# Shaping a minibinder for a YtkA-like domain

An arginine stands in a loop of our target, next to a patch of hydrophobic side chains on the neighbouring strands. The target is a YtkA-like domain-containing protein from unclassified Elusimicrobiota, and our binder is a helical miniprotein of 94 residues. Every structure and verdict here comes from computation, and none from measurement.

The target sequence: MKKVLIGMTLLPVLFACSKGPGQPPSEGDLRSGPAAAAVLEEGEKTALPDGGYFTWKFSEKPKLGVIIINLQAFGPDGKPDTAYGLVGEFGMPSMKYHDSGPKPFILSRKGHYLLPVEFSMAGEWEIVIRVSREGKEIYEGRKLLTI

The starting binder: QKKKEYEKKKKKFKKRVIDFLEYLDDFEEYMEENGGENKKEGKKILKASKVKLLLFLQRPGYDEKGMEEILKYMEKLREKIEQFIEEKEKKKKK

Here is the predicted structure of the unmutated complex.
């Protein structure tokens, strides 16, 4: 298992289209990110506006069929956290009406968030991960990949 | 109220499925250490089982019959897993 996967590249990508000069410090800042979708990278830390973060990985290299996303979320105190609401959505950008619609992640007993993603045909796919806290969306990120 | 009873049953069912997914993860670890020539095929079967269970939990709706079938499936799979473990442990003693 890879030991440390750092999503630090997303930290500079704040609401102001990732070029937020004069942006308040992102840590501890609940400034919403939904105005500009950040790019997600497998295994990297993705900072959340509340000072928390998450990492995520595919269960295996993506291919035709169903692949499981395993996501770990951490609160502002740096400890694993299961109070975040996680919703995923996946589809092919070229086929706008052939997407999954929103799918809640399933929380495992060990506190990992799991999402089965079905890659039904070869081509370009987009995965959207939306994070909420206390019923309010605080983050949205996207991952483009080719199957 | 029938809706309230259904939601309570569904919650208990979901917990049982999540608990079983943990059991499958534990067995996958066992297979990694003790599977030998069966390791690759065993891991393939376990992945298929996890996918089946997760996809079922994500369905927008499932009735009591569907839940019962999943519970039966998990029970049968547990029996096969326990038999496999028992046989592997017997061979270790020889």
């Amino acid at each position: 298992m890879k030991k440390v996967l750092i999503g630090m590249t997303l930290l500079p990508v704040l609401f102001a289209c990732s070029k937020g000069p004069g942006q308040p410090p992102s840590e501890g800042d609940l400034r919403s990110g939904p105005a500009a979708a950040a790019v997600l990278e497998e295994g990297e830390k993705t900072a959340l506006p509340d000072g928390g973060y998450f990492t995520w990985k595919f269960s295996e290299k993506p291919k035709l069929g169903v692949i499981i996303i395993n996501l770990q979320a951490f609160g502002p105190d740096g400890k694993p956290d299961t109070a975040y609401g996680l919703v995923g959505e996946f589809g092919m950008p070229s086929m706008k009406y052939h997407d999954s619609g929103p799918k809640p992640f399933i929380l495992s007993r060990k506190g990992h968030y799991l999402l089965p993603v079905e890659f039904s045909m070869a081509g370009e796919w987009e995965i959207v991960i939306r994070v909420s806290r206390e019923g309010k969306e605080i983050y949205e990120g996207r991952k483009l990949l080719t199957i | 109220q029938k809706k309230k009873e259904y939601e309570k049953k569904k919650k208990k069912f979901k917990k049982r499925v999540i608990d079983f997914l943990e059991y499958l993860d534990d067995f996958e670890e066992y297979m990694e250490e003790n599977g030998g020539e069966n390791k690759k095929e065993g891991k393939k079967i376990l992945k298929a089982s996890k996918v089946k269970l997760l996809l079922f939990l994500q369905r927008p709706g499932y009735d009591e019959k569907g839940m019962e079938e999943i519970l039966k499936y998990m029970e049968k799979l547990r029996e096969k897993i326990e038999q496999f473990i028992e046989e592997k442990e017997k061979k270790k003693k020889k």

That arginine is the target's R109, and the binder's helix 1 lies against it. Helix 2 covers the target's V66, I68, I106, L114 and P116. Each trial modifies the best design so far, which we call the template.

## Trial 1: position 18

Applied to this binder, I to L at position 18 is predicted to be neutral for binding. The isoleucine, in helix 1, rests against the target's I106, S108 and R109. Leucine keeps only R109, but the binder resettles and its D19 now leans on that arginine too, perhaps compensating. We keep the template.

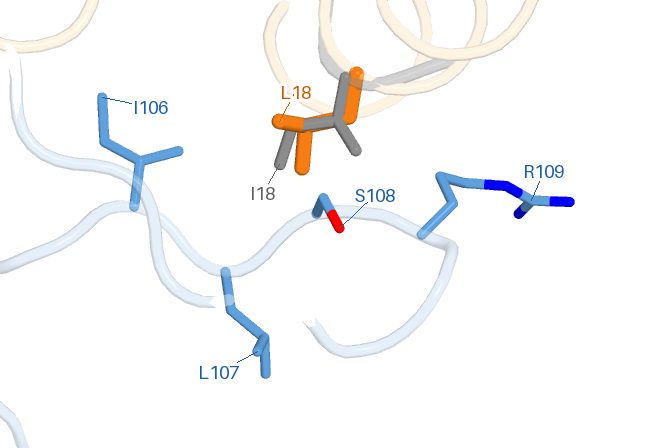
I to L at position 18 near the target's I106, S108 and R109, with the old side chain gray, the new one orange and target residues blue. Dashes in these pictures mark polar contacts in a single prediction; the text follows the consensus of the predictions, so the two can differ.

## Trial 2: position 58

With Q to Y at position 58, the binder is expected to grip far less tightly. This helix 2 glutamine hydrogen-bonds to the backbone of the target's P104 and touches I106 and P116. Tyrosine keeps all that and adds K103 and L115. However, the binder moves: its L54 leaves the target's L114, and its D26 replaces its E22 in a salt bridge to K110. The bulky ring may disturb the wider fit, and we set it aside.

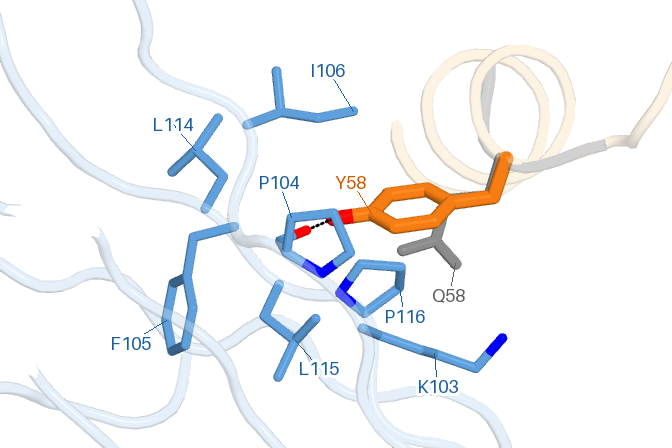
Q to Y at position 58 near the target's K103, P104, I106, L115 and P116, with the old binder laid onto the new pose.

## Trial 3: position 58

Q to M at position 58 versus the template: a large predicted advantage to the template. Methionine cannot donate the hydrogen bond to the target's P104, and in a shifted arrangement it touches only P116. Together with tyrosine, this suggests that the site needs both a polar tip and a slender shape.

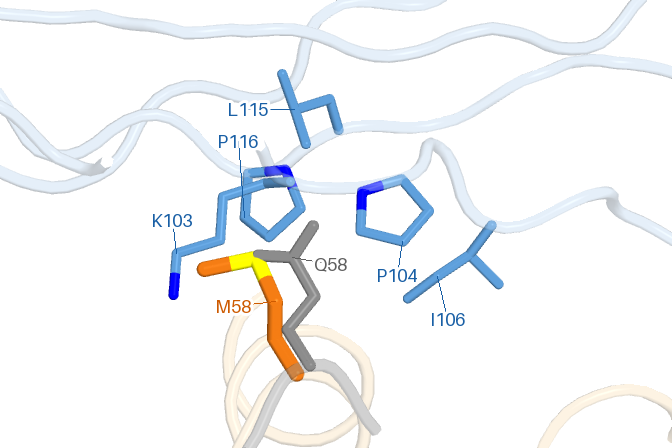
Q to M at position 58 beside the target's P104, I106 and P116.

## Trial 4: positions 16, 57 and 78

Together, R to Q at position 16, L to N at position 57 and R to Q at position 78 are predicted to be highly detrimental. No reliable complex emerges, so the template stays. Of the original residues, only L57 makes steady contact, with the target's I106. Making that partner polar is the natural suspect, but this trial cannot separate the changes.

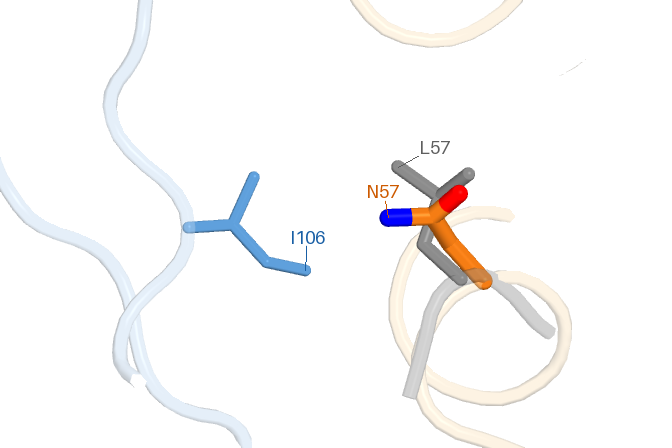
L to N at position 57 beside the target's I106.

## Trial 5: position 50

The form with K to W at position 50 has a weaker predicted grip and is dropped. The helix 2 lysine lies against the target's I68, whereas tryptophan meets L114 as the binder shifts. A rigid ring may fit less easily than a flexible chain, even on a hydrophobic surface.

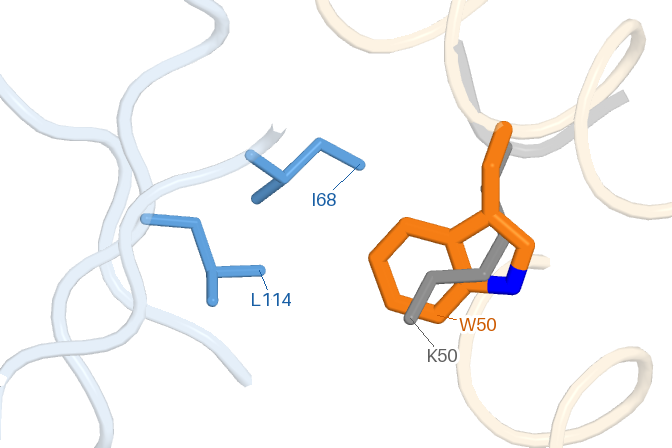
K to W at position 50 near the target's I68 and L114.

## Trial 6: position 19

D to K at position 19 versus the template: the prediction strongly favors the template. The aspartate forms a salt bridge with the target's R109. Lysine still touches that arginine, but brings positive charge against positive charge, a likely reason for the loss. The binder moves, and its E22 switches its salt bridge from K110 to R109.

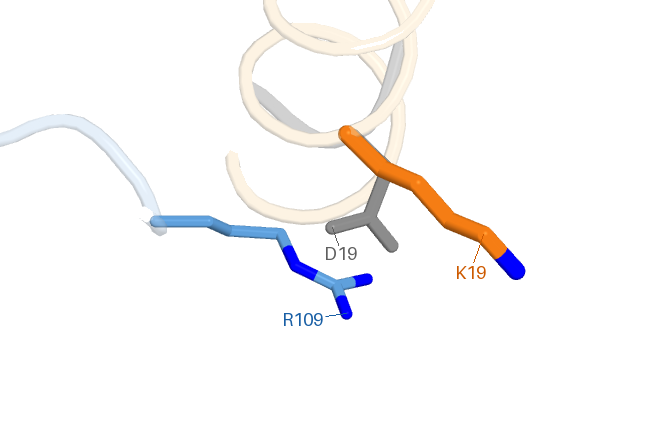
D to K at position 19 beside the target's R109.

## Trial 7: positions 18, 19 and 26

Applied together, I to L at position 18, D to Y at position 19 and D to N at position 26 are predicted to benefit binding. Tyrosine replaces the salt bridge to the target's R109 with a hydrogen bond and close packing, and aromatic rings often suit arginine's flat end. L18 only grazes the target's I106, L107 and R109, while N26 brushes K110. As the binder resettles, its E22 again moves its salt bridge to R109.

Leucine alone was neutral, which points toward the other changes or the combination, without singling out either. All three enter the new template.

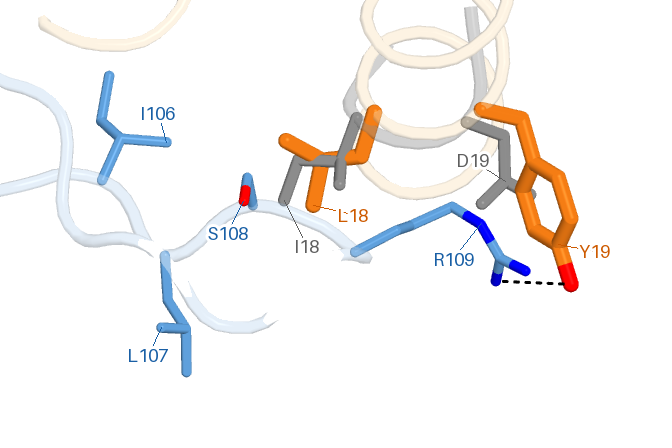
I to L at position 18 and D to Y at position 19 near the target's I106, L107, S108 and R109.

## Trial 8: position 55

With L to R at position 55, the modelled grip is tighter. The helix 2 leucine touches the target's P116, while arginine reaches E118 and forms a salt bridge. The binder's K50 also picks up contact with I68, and its Q58 with P104. A long, positive side chain seems to suit this acidic edge of the patch, and we carry it forward.

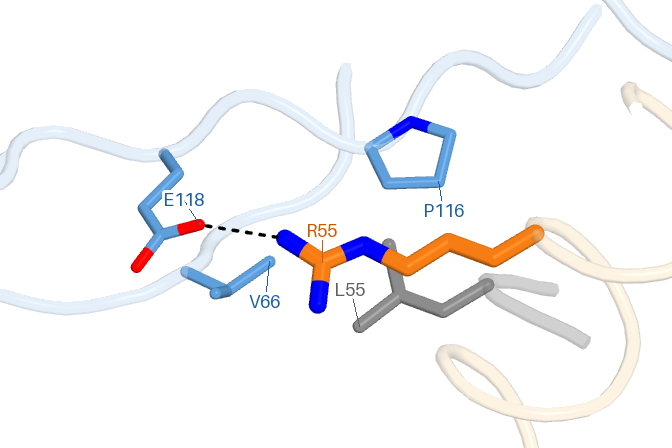
L to R at position 55 near the target's V66, P116 and E118.

## Trial 9: position 22

E to K at position 22 versus the template: a large computed advantage to the template. The glutamate lies against the target's R109 and pairs with its charge. With lysine, the binder finds no dependable placement. Reversing the charge beside R109 and K110 probably turns attraction into repulsion.

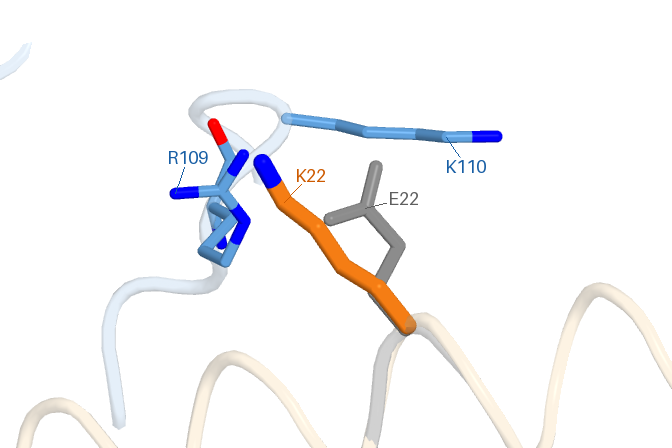
E to K at position 22 near the target's R109 and K110, with the variant laid onto the earlier design's pose.

## Trial 10: positions 15, 51 and 78

K to E at position 15, V to I at position 51 and R to Q at position 78 are jointly predicted to be detrimental, and we discard them. Isoleucine touches the target's V66 and I68, just as valine does, and the other positions make no steady contact. The binder's Y19 loses its hydrogen bond to R109, but we cannot tell which change is responsible.

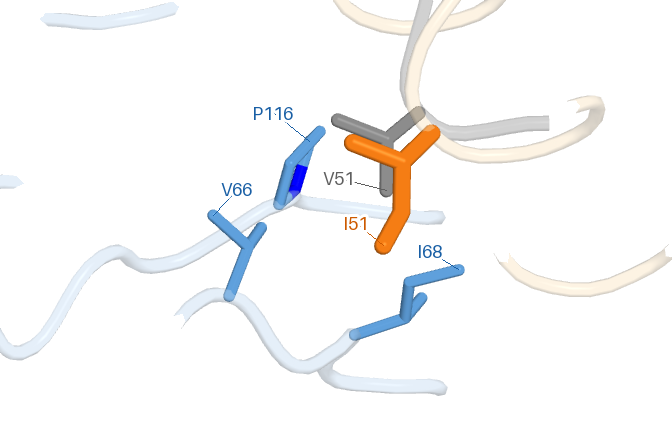
V to I at position 51 near the target's V66, I68 and P116.

## Trial 11: positions 19, 22 and 58

The form with Y to W at position 19, E to L at position 22 and Q to R at position 58 is expected to grip far less tightly. It has no trustworthy docked structure. The changes remove the hydroxyl and the acid facing the target's R109, and replace the glutamine that bonds to P104. Any of these could matter, and none is kept.

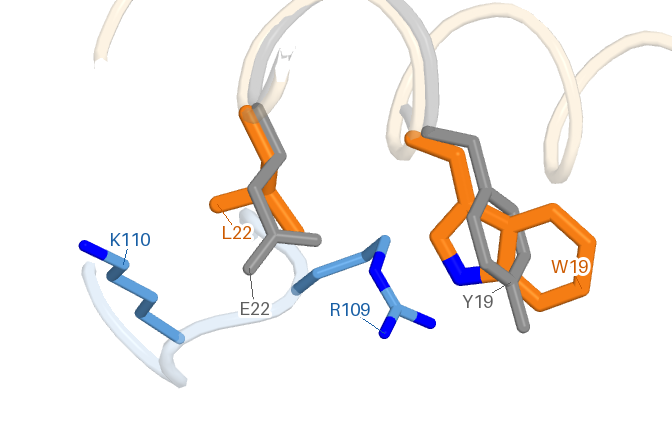
Y to W at position 19 and E to L at position 22 near the target's R109 and K110, with the variant laid onto the earlier design's pose.

## Trial 12: positions 18, 54 and 55

L to F at position 18, L to E at position 54 and R to K at position 55 versus the template: the template wins by a wide predicted margin. The variant yields no convincing complex. In the template, L54 nestles among the target's I68, I106, L114 and P116, where burying a charge should be costly. Still, the larger ring near R109 or the shorter reach toward E118 may contribute.

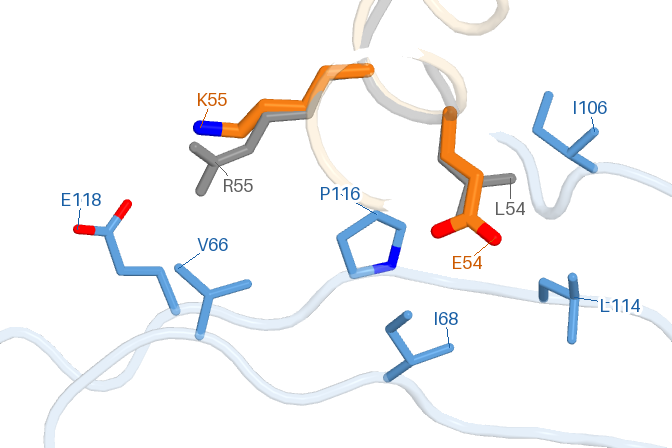
L to E at position 54 and R to K at position 55 near the target's I68, I106, L114, P116 and E118, with the variant laid onto the earlier design's pose.

## Trial 13: position 57

On its own, L to N at position 57 is predicted to be highly detrimental, leaving no reliable binding arrangement. The leucine covers the target's I106, and a shorter, polar asparagine presumably cannot do that job. This change could therefore account for trial 4, although the template differed then. Leucine stays.

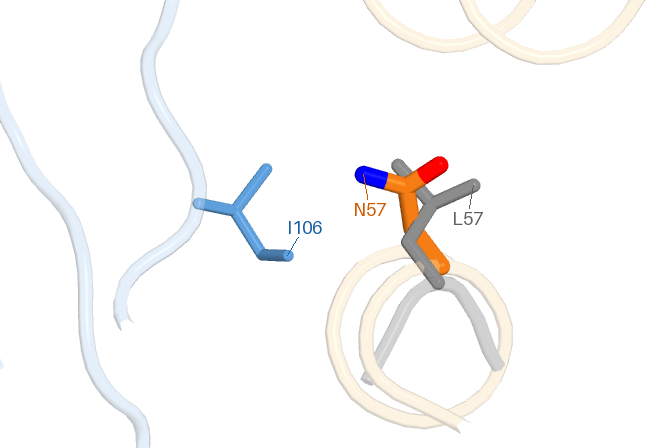
L to N at position 57 beside the target's I106, with the variant laid onto the earlier design's pose.

## Trial 14: positions 51, 75 and 78

With V to I at position 51, E to Q at position 75 and R to Q at position 78, the computed grip is looser, so the template stands. The binder shifts, yet isoleucine again keeps the target's V66 and I68, and the helix 3 positions make no steady contact. The contacts offer no explanation. Trial 10 shares the changes at 51 and 78, so either could be responsible.

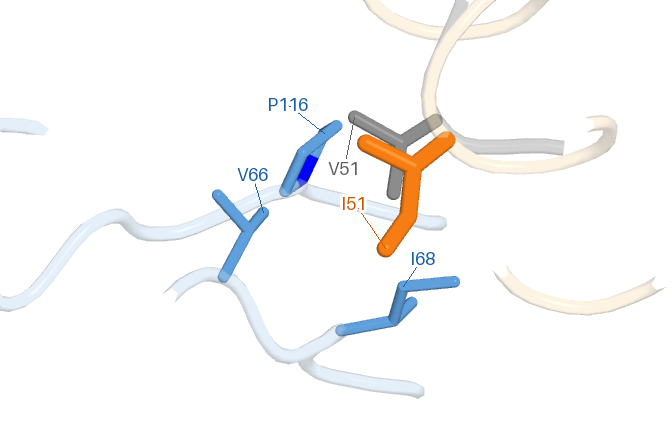
V to I at position 51 with the target's V66, I68 and P116.

## Trial 15: position 74

M to L at position 74 versus the template: a predicted tie. Neither side chain at this helix 3 position steadily touches the target, so the conservative swap plausibly leaves the interface alone. We keep methionine.

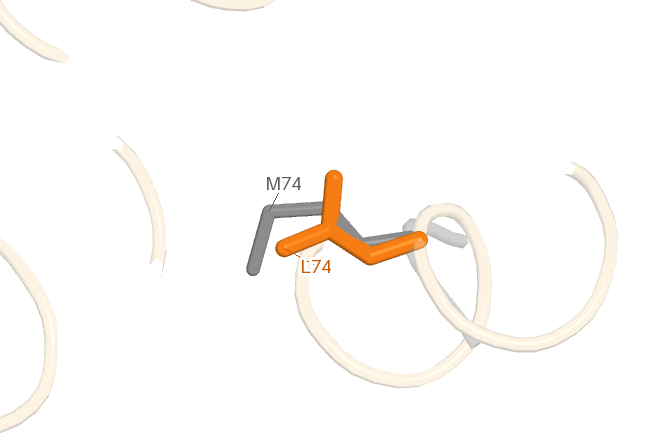
M to L at position 74, with no target residue close enough to draw.

## Trial 16: positions 3, 47 and 62

Applied together, K to S at position 3, K to L at position 47 and Y to A at position 62 are predicted to be neutral. Positions 3 and 62 make no steady contact. The helix 2 lysine forms a salt bridge with the target's E60 and a hydrogen bond to the backbone of V66. Leucine trades both for contact with I68, which may offset the loss. The template is unchanged.

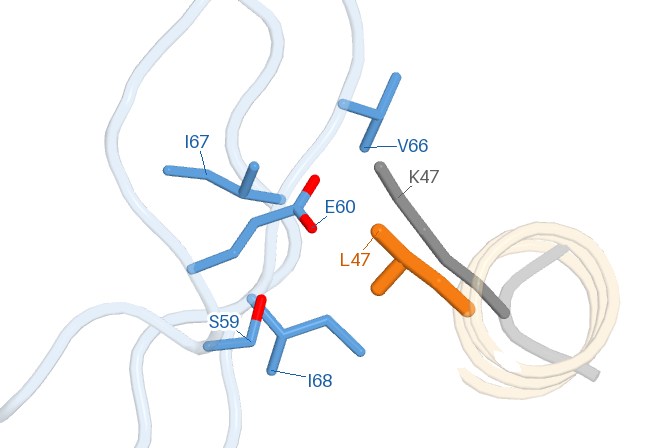
K to L at position 47 near the target's E60, V66 and I68.

## What this target wants

The best design comes from trial 8 and carries L18, Y19, N26 and R55. It is predicted to bind better than the start, with a confidently modelled interface.

The final binder: QKKKEYEKKKKKFKKRVLYFLEYLDNFEEYMEENGGENKKEGKKILKASKVKLLRFLQRPGYDEKGMEEILKYMEKLREKIEQFIEEKEKKKKK

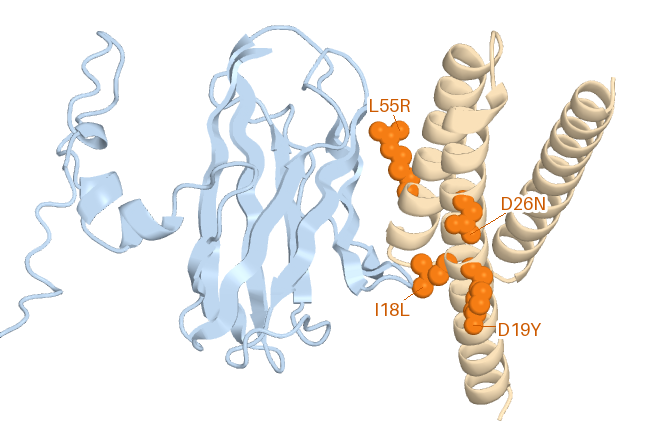
The final complex, with the target pale blue, the binder pale orange and the side chains that differ from the start as orange spheres.

On helix 1, the predictions favor surrounding the target's R109 with an acid at position 22, leucine or isoleucine at 18, and tyrosine at 19, though tyrosine succeeds only as part of a group. They disfavor lysine at 19 or 22.

On helix 2, they favor aliphatic side chains over the target's hydrophobic patch: valine at 51 and leucine at 54 and 57, with the clearest evidence at 57. At the edges, they favor arginine at 55 for the target's E118, glutamine at 58 for the P104 backbone, and lysine at 50 beside I68, while position 47 appears more forgiving. They warn against asparagine at 57, methionine at 58, and the bulky rings tried at 50 and 58.